Student: The target is an ABM domain-containing protein from Pseudomonadaceae, possibly just one domain of it. Its site spans helices, strands and nearby loops.

Target sequence: MQYAEEIHTAIRFAFDPERRQALLEGLAPRLAACLASHQGLLESSLEVGTDGDWLVQRSRWRSPQAAHQALGDGSCGAQLLGEAIWRYGARSVWFE

Starting minibinder, 90 residues: NNFEKYKSLEEFLFQLGLNVLRFVFEKMPPLQAIEVIVNYARELKKKGKEERVEEVFKFLKELAEKVEDEEDAKEFRKRLEEAIKEIRSQ

How should I read the results?

Tutor: All structures and binding effects here are computed predictions, not measurements. Edits are always to the binder, and each mutant is compared with the running best, initially the starting design.

Student: What do L9I and V36P do? L9 in helix 1 touches target M1, and V36 in helix 2 touches target I85.

Tutor: Predicted affinity increases, so both edits enter the running best. I9 meets target I7, while P36 keeps I85 and gains a backbone hydrogen bond to target S92. Proline's rigidity may position that backbone, though either edit could be responsible.

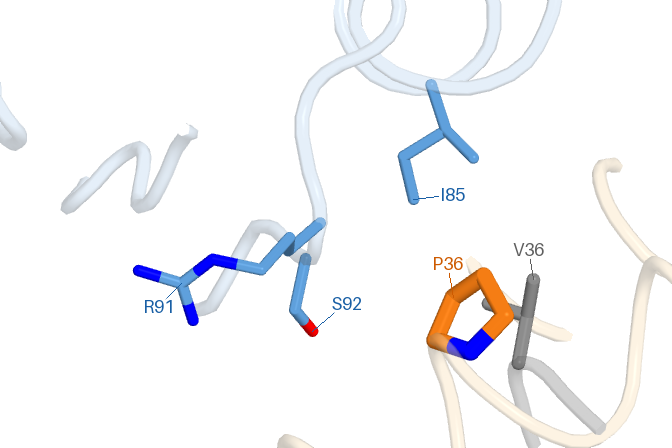
V36P beside target I85, R91 and S92, with the old side chain gray, the new one orange and target residues blue. Each close-up shows one of several predicted models, with close polar atoms joined by dashes; the text follows the consensus of the predictions, so the two can differ.

Student: What about E4L, Y6L and P36E? Loop residues E4 and Y6 have no lasting target contact, while P36 holds target I85 and S92.

Tutor: This mutant is far less likely to bind, by the model. It cannot be placed reliably, so no contacts explain why. A charge beside nonpolar I85 is one possible cause.

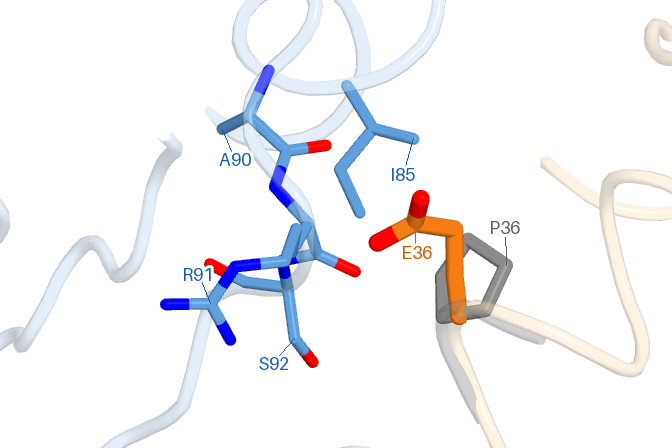
P36E overlaid on the earlier pose, near target I85, R91 and S92.

Student: And F3Y with E43K? Loop residue F3 lies against target Q65 and H68, and E43 in helix 2 against target W94.

Tutor: The pair is predicted to weaken binding. The new tyrosine adds the target's Y3 and K43 keeps W94, but binder F12 loses target P64. These mixed changes give no clear explanation.

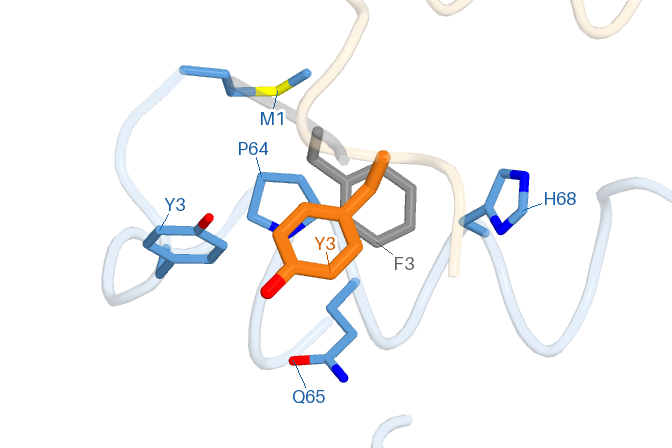
F3Y among target Y3, Q65 and H68.

Student: How do V20A and E43D fare? V20 in helix 1 touches target A78 and L81, and E43 touches target W94.

Tutor: Predicted affinity decreases sharply. A20 keeps L81 but loses A78, while D43 adds a hydrogen bond to W94. Alanine may leave a hydrophobic gap, although the shorter acid could also contribute.

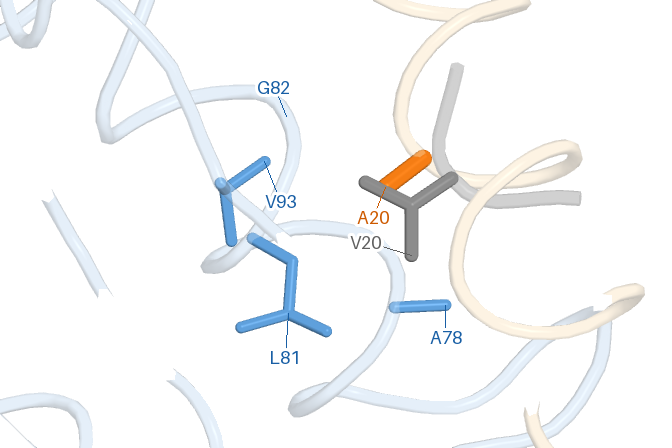
V20A facing target A78, L81 and G82.

Student: Take V24T and N39Q. V24 in helix 1 rests on target G82 and I85, and N39 in helix 2 hydrogen-bonds to target R91's backbone.

Tutor: This is expected to be a weaker binder. T24 loses G82, and Q39 trades the hydrogen bond for contact with target S92. Threonine's hydroxyl probably suits this nonpolar spot poorly, and the lost bond may matter too.

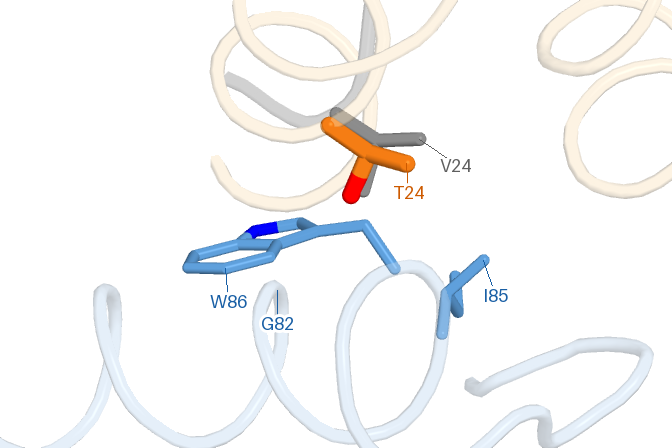
V24T near target G82, I85 and W86.

Student: What of N1Q, F23H and K27L? Binder N1 has no stable partner. In helix 1, F23 touches target Q79 and W86, and K27 also touches W86.

Tutor: The mutant is inferior by the score. Q1 grazes target H68, H23 only brushes target A78, and L27 stays on W86. Losing phenylalanine's broad packing is a plausible cause.

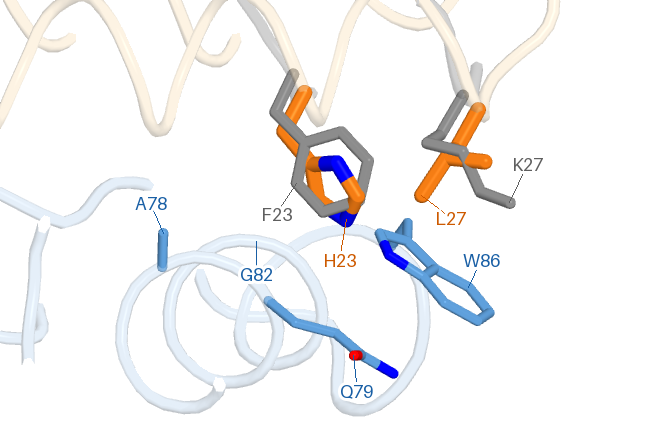
F23H and K27L with target A78, Q79 and W86.

Student: Suppose we combine N19E and E43K? N19 in helix 1 meets target D73, and E43 meets target W94.

Tutor: They are predicted to weaken binding greatly. Yet E19 hydrogen-bonds to target H68 and the D73 backbone, and K43 adds a salt bridge to target E96. Placing an acid beside acidic D73 may cost more than those bonds return.

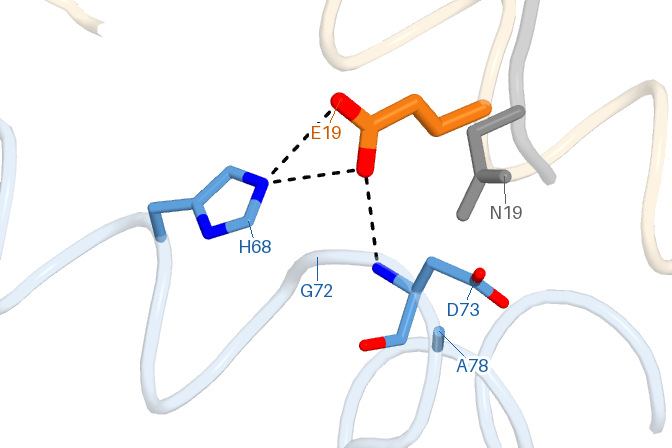
N19E beside target H68, G72 and D73.

Student: And F3I with N19Y, where F3 contacts target Q65 and H68, and N19 target D73?

Tutor: That is expected to be a much weaker binder. I3 shifts to target P64, which binder F12 loses, and Y19 reaches target A78 as well as D73. The missing ring at binder position 3 or the bulk at 19 could be responsible.

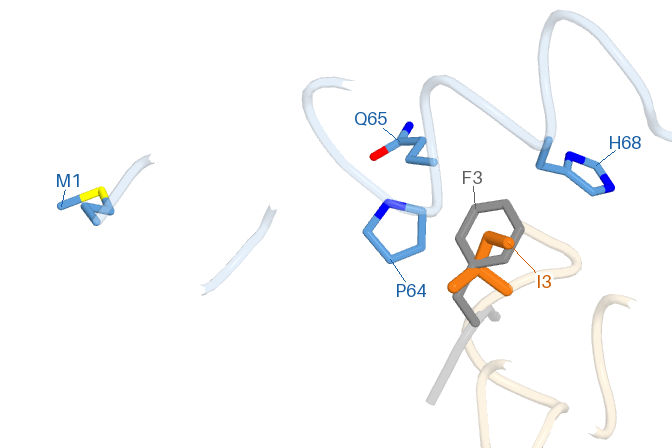
F3I near target P64, Q65 and H68.

Student: How about F3S and L16Y? F3 touches target Q65 and H68, while L16 in helix 1 sits against target L71 and F95.

Tutor: Predicted affinity decreases steeply. S3 has no lasting contact. Y16 keeps leucine's partners, adds target G72 and hydrogen-bonds to H68, but binder F12 and N19 lose contacts. The larger ring may displace its neighbours.

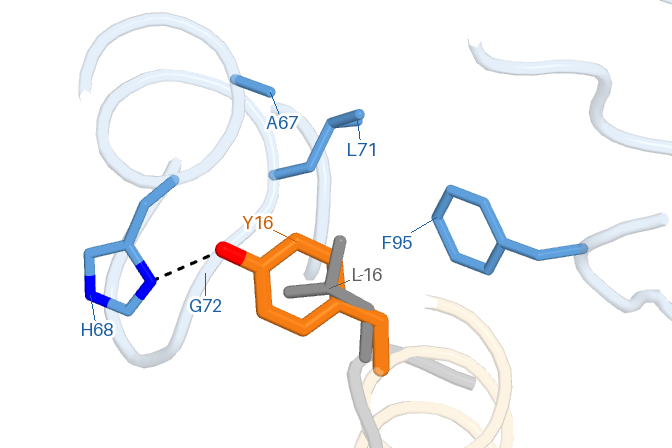
L16Y among target H68, L71, G72 and F95.

Student: What happens with I9V, L16V and F23Y? On the target, I9 touches I7, L16 touches L71 and F95, and F23 touches Q79 and W86.

Tutor: Predicted affinity is about unchanged, and the running best stays. V9 adds target P64, V16 keeps both partners, and Y23 retains only Q79. Preserving aliphatic or aromatic character probably makes this set tolerable.

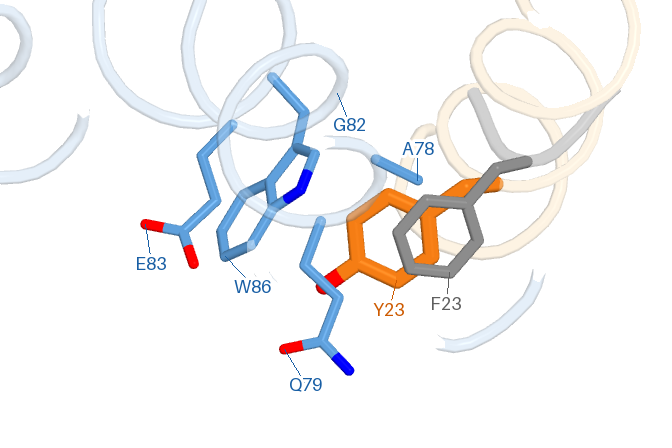
F23Y beside target Q79, G82 and W86.

Student: Consider F12Q and G17F in helix 1. F12 nestles among target M1, I7, P64, A67 and H68, while G17 just brushes target F95.

Tutor: By the model, this mutant is much less likely to bind, and no dependable bound arrangement emerges. Glutamine may forfeit hydrophobic packing, or phenylalanine may not fit where glycine sits.

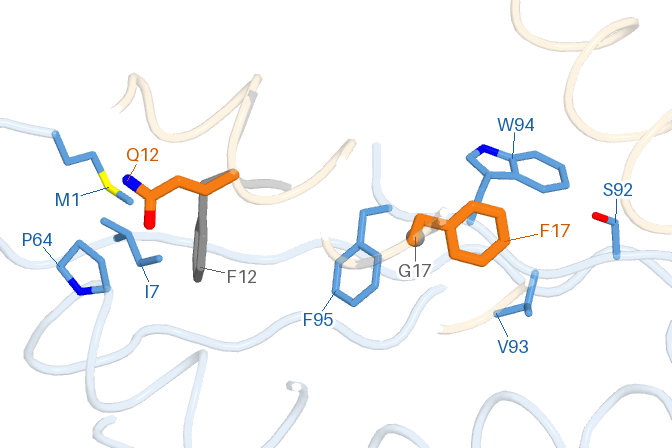
F12Q and G17F overlaid on the earlier pose, with target M1, I7, P64 and F95.

Student: What about L13F, P36V and E43H? L13 in helix 1 touches target F95, P36 holds target I85 and S92, and E43 touches target W94.

Tutor: The combination is inferior by the score. F13 adds target I7 and T9, and H43 keeps W94. V36 keeps I85 but lacks the backbone bond to S92, a loss that may contribute.

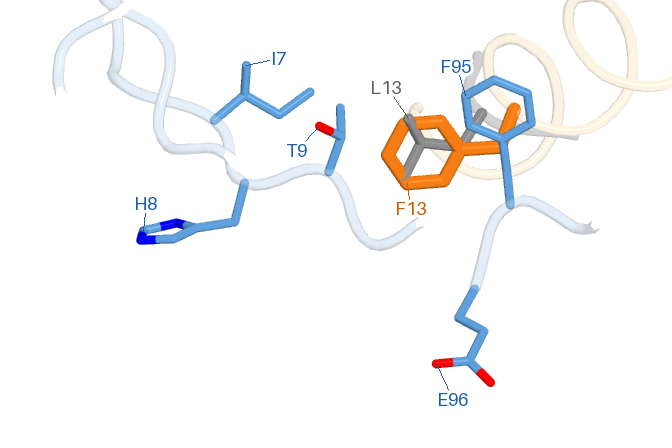
L13F near target I7, T9 and F95.

Student: And L16Y with L21V? L16 rests on target L71 and F95, and L21 in helix 1 skims target I85 and V93.

Tutor: These are predicted to weaken binding severely. V21 loses its light contact. Y16 again bonds to target H68, and binder N19 again loses target D73. The repetition suggests tyrosine fits poorly, though it never appears alone.

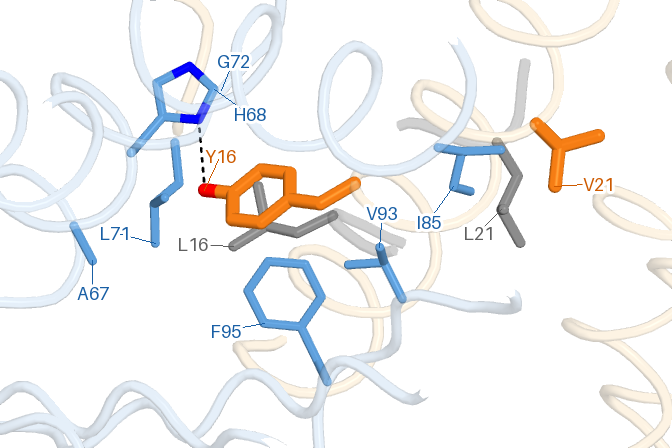
L16Y and L21V with target H68, L71, I85 and F95.

Student: What if only P36V and E43H are made, changing the residues on target I85 and S92, and on target W94?

Tutor: Predicted affinity decreases. H43 hydrogen-bonds to W94, but the S92 backbone bond disappears and binder V24 loses target G82. Proline may help seat this region, although histidine's effect cannot be separated.

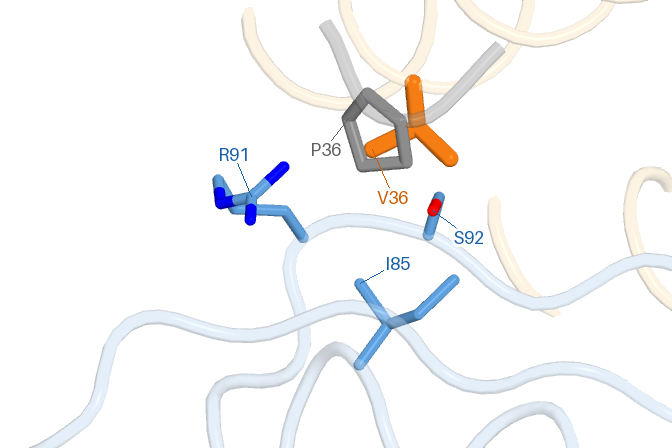
P36V beside target I85, R91 and S92.

Student: How do F3L, Y6F and F12L fare? F3 touches target Q65 and H68, Y6 has no regular partner, and F12 contacts target M1, I7, P64, A67 and H68.

Tutor: The mutant is roughly equal by the score and is not carried forward. L3 meets P64 and Q65, F6 reaches H68, and L12 keeps P64 and H68. The new F6 contact may offset what the smaller leucines give up.

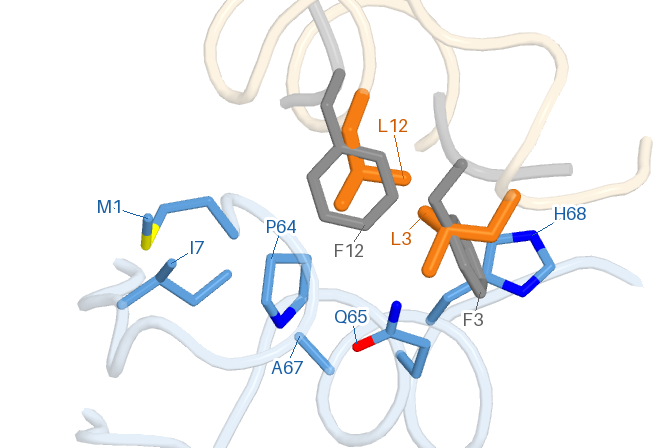
F12L and F3L among target P64, Q65 and H68.

Student: What does L13H do alone, replacing the leucine against target F95?

Tutor: It is predicted to weaken binding. H13 keeps F95 and hydrogen-bonds to target H8's backbone, while binder F12 loses target P64. That bond probably fails to repay the cost of taking a polar ring out of water.

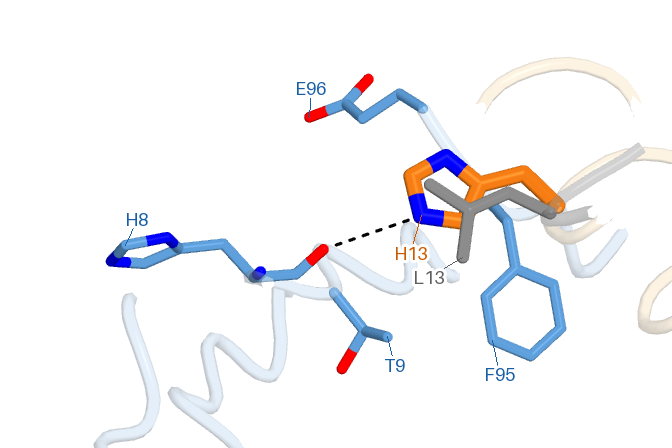
L13H near target H8, T9 and F95.

Student: And K27R, where the lysine lies against target W86?

Tutor: This is expected to be a stronger binder, and K27R joins the running best. R27 touches the same W86, so no new partner explains the gain. Arginine's flat, positively charged end may stack better on the tryptophan ring.

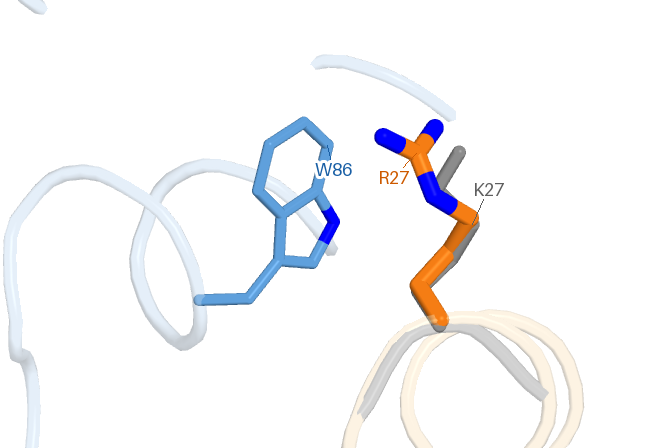
K27R beside target W86.

Student: On that background, what does L13F alone do, given leucine's contact with target F95?

Tutor: Predicted affinity decreases. F13 adds target I7 and T9, but binder F12 loses target P64, V20 loses target A78, and P36 loses its bond to target S92. The bulkier ring seems to shift the wider interface.

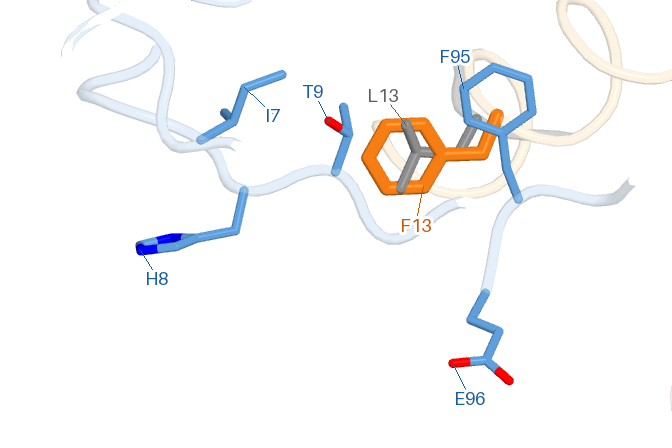
L13F with target I7, H8, T9 and F95.

Student: What about F12M, L21F and N39I? F12 now touches target I7, P64, A67 and H68, L21 skims target I85 and V93, and N39 bonds to target R91's backbone.

Tutor: Together they are predicted to strengthen binding, and all enter the running best. M12 keeps P64 and H68, F21 lightly touches target I85, S92 and V93, and I39 lies against R91 and S92. Binder E35 gains a salt bridge to R91, binder Y6 reaches H68, and binder I9 reaches P64. A closer fit around R91 may help, but no single edit can take the credit.

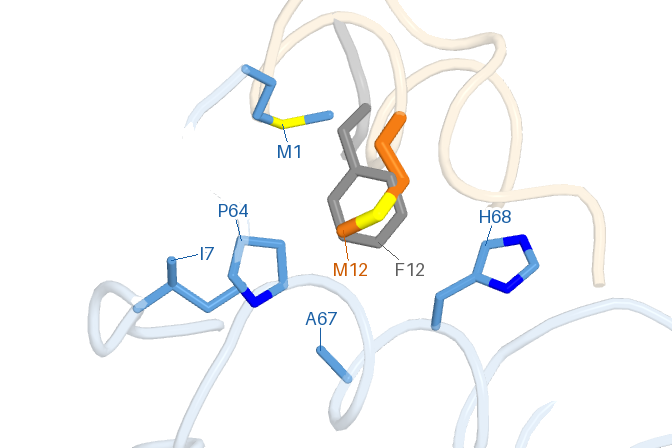
F12M among target I7, P64, A67 and H68.

Student: Which design is best overall?

Tutor: The one carrying L9I, F12M, L21F, K27R, V36P and N39I, which is expected to be a far stronger binder than the start.

Its sequence: NNFEKYKSIEEMLFQLGLNVFRFVFERMPPLQAIEPIVIYARELKKKGKEERVEEVFKFLKELAEKVEDEEDAKEFRKRLEEAIKEIRSQ

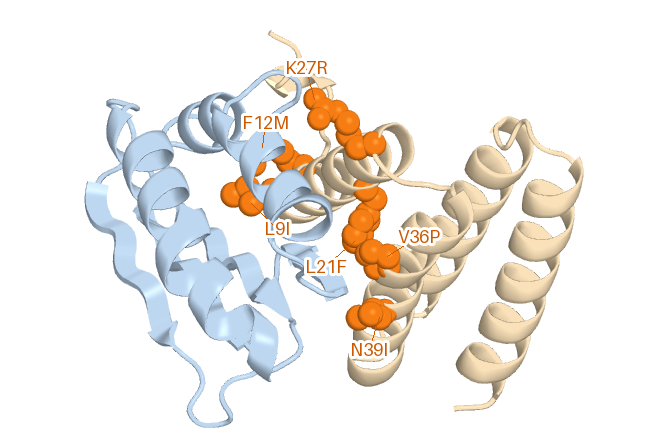
The whole final complex, with the target pale blue, the binder pale orange and side chains that differ from the start as orange spheres.

Student: So what does this target want from a binder?

Tutor: The predictions favor a largely hydrophobic face on helix 1, with side chains of fitting size. That means aliphatic residues at 9 and 16, leucine at 13 against target F95, and valines at 20 and 24 against target L81 and I85. Binder position 12 appears to accept methionine, leucine or phenylalanine beside target P64 and H68, with F3 and Y6 covering the same patch. A large aromatic residue suits 23, and arginine is preferred to lysine at 27, on target W86.

In helix 2, they favor P36 with its backbone bond to target S92, I39 and E35 around target R91, and Y40 and E43 on target W94, with K47 pairing with target E96.

They disfavor phenylalanine or histidine at binder position 13. Less certainly, because those edits come in groups, they disfavor tyrosine at 16, glutamate or tyrosine at 19, alanine at 20, and polar replacements at 12, 24 or 36. Extra hydrogen bonds or contacts often bring no predicted gain when the surrounding packing suffers.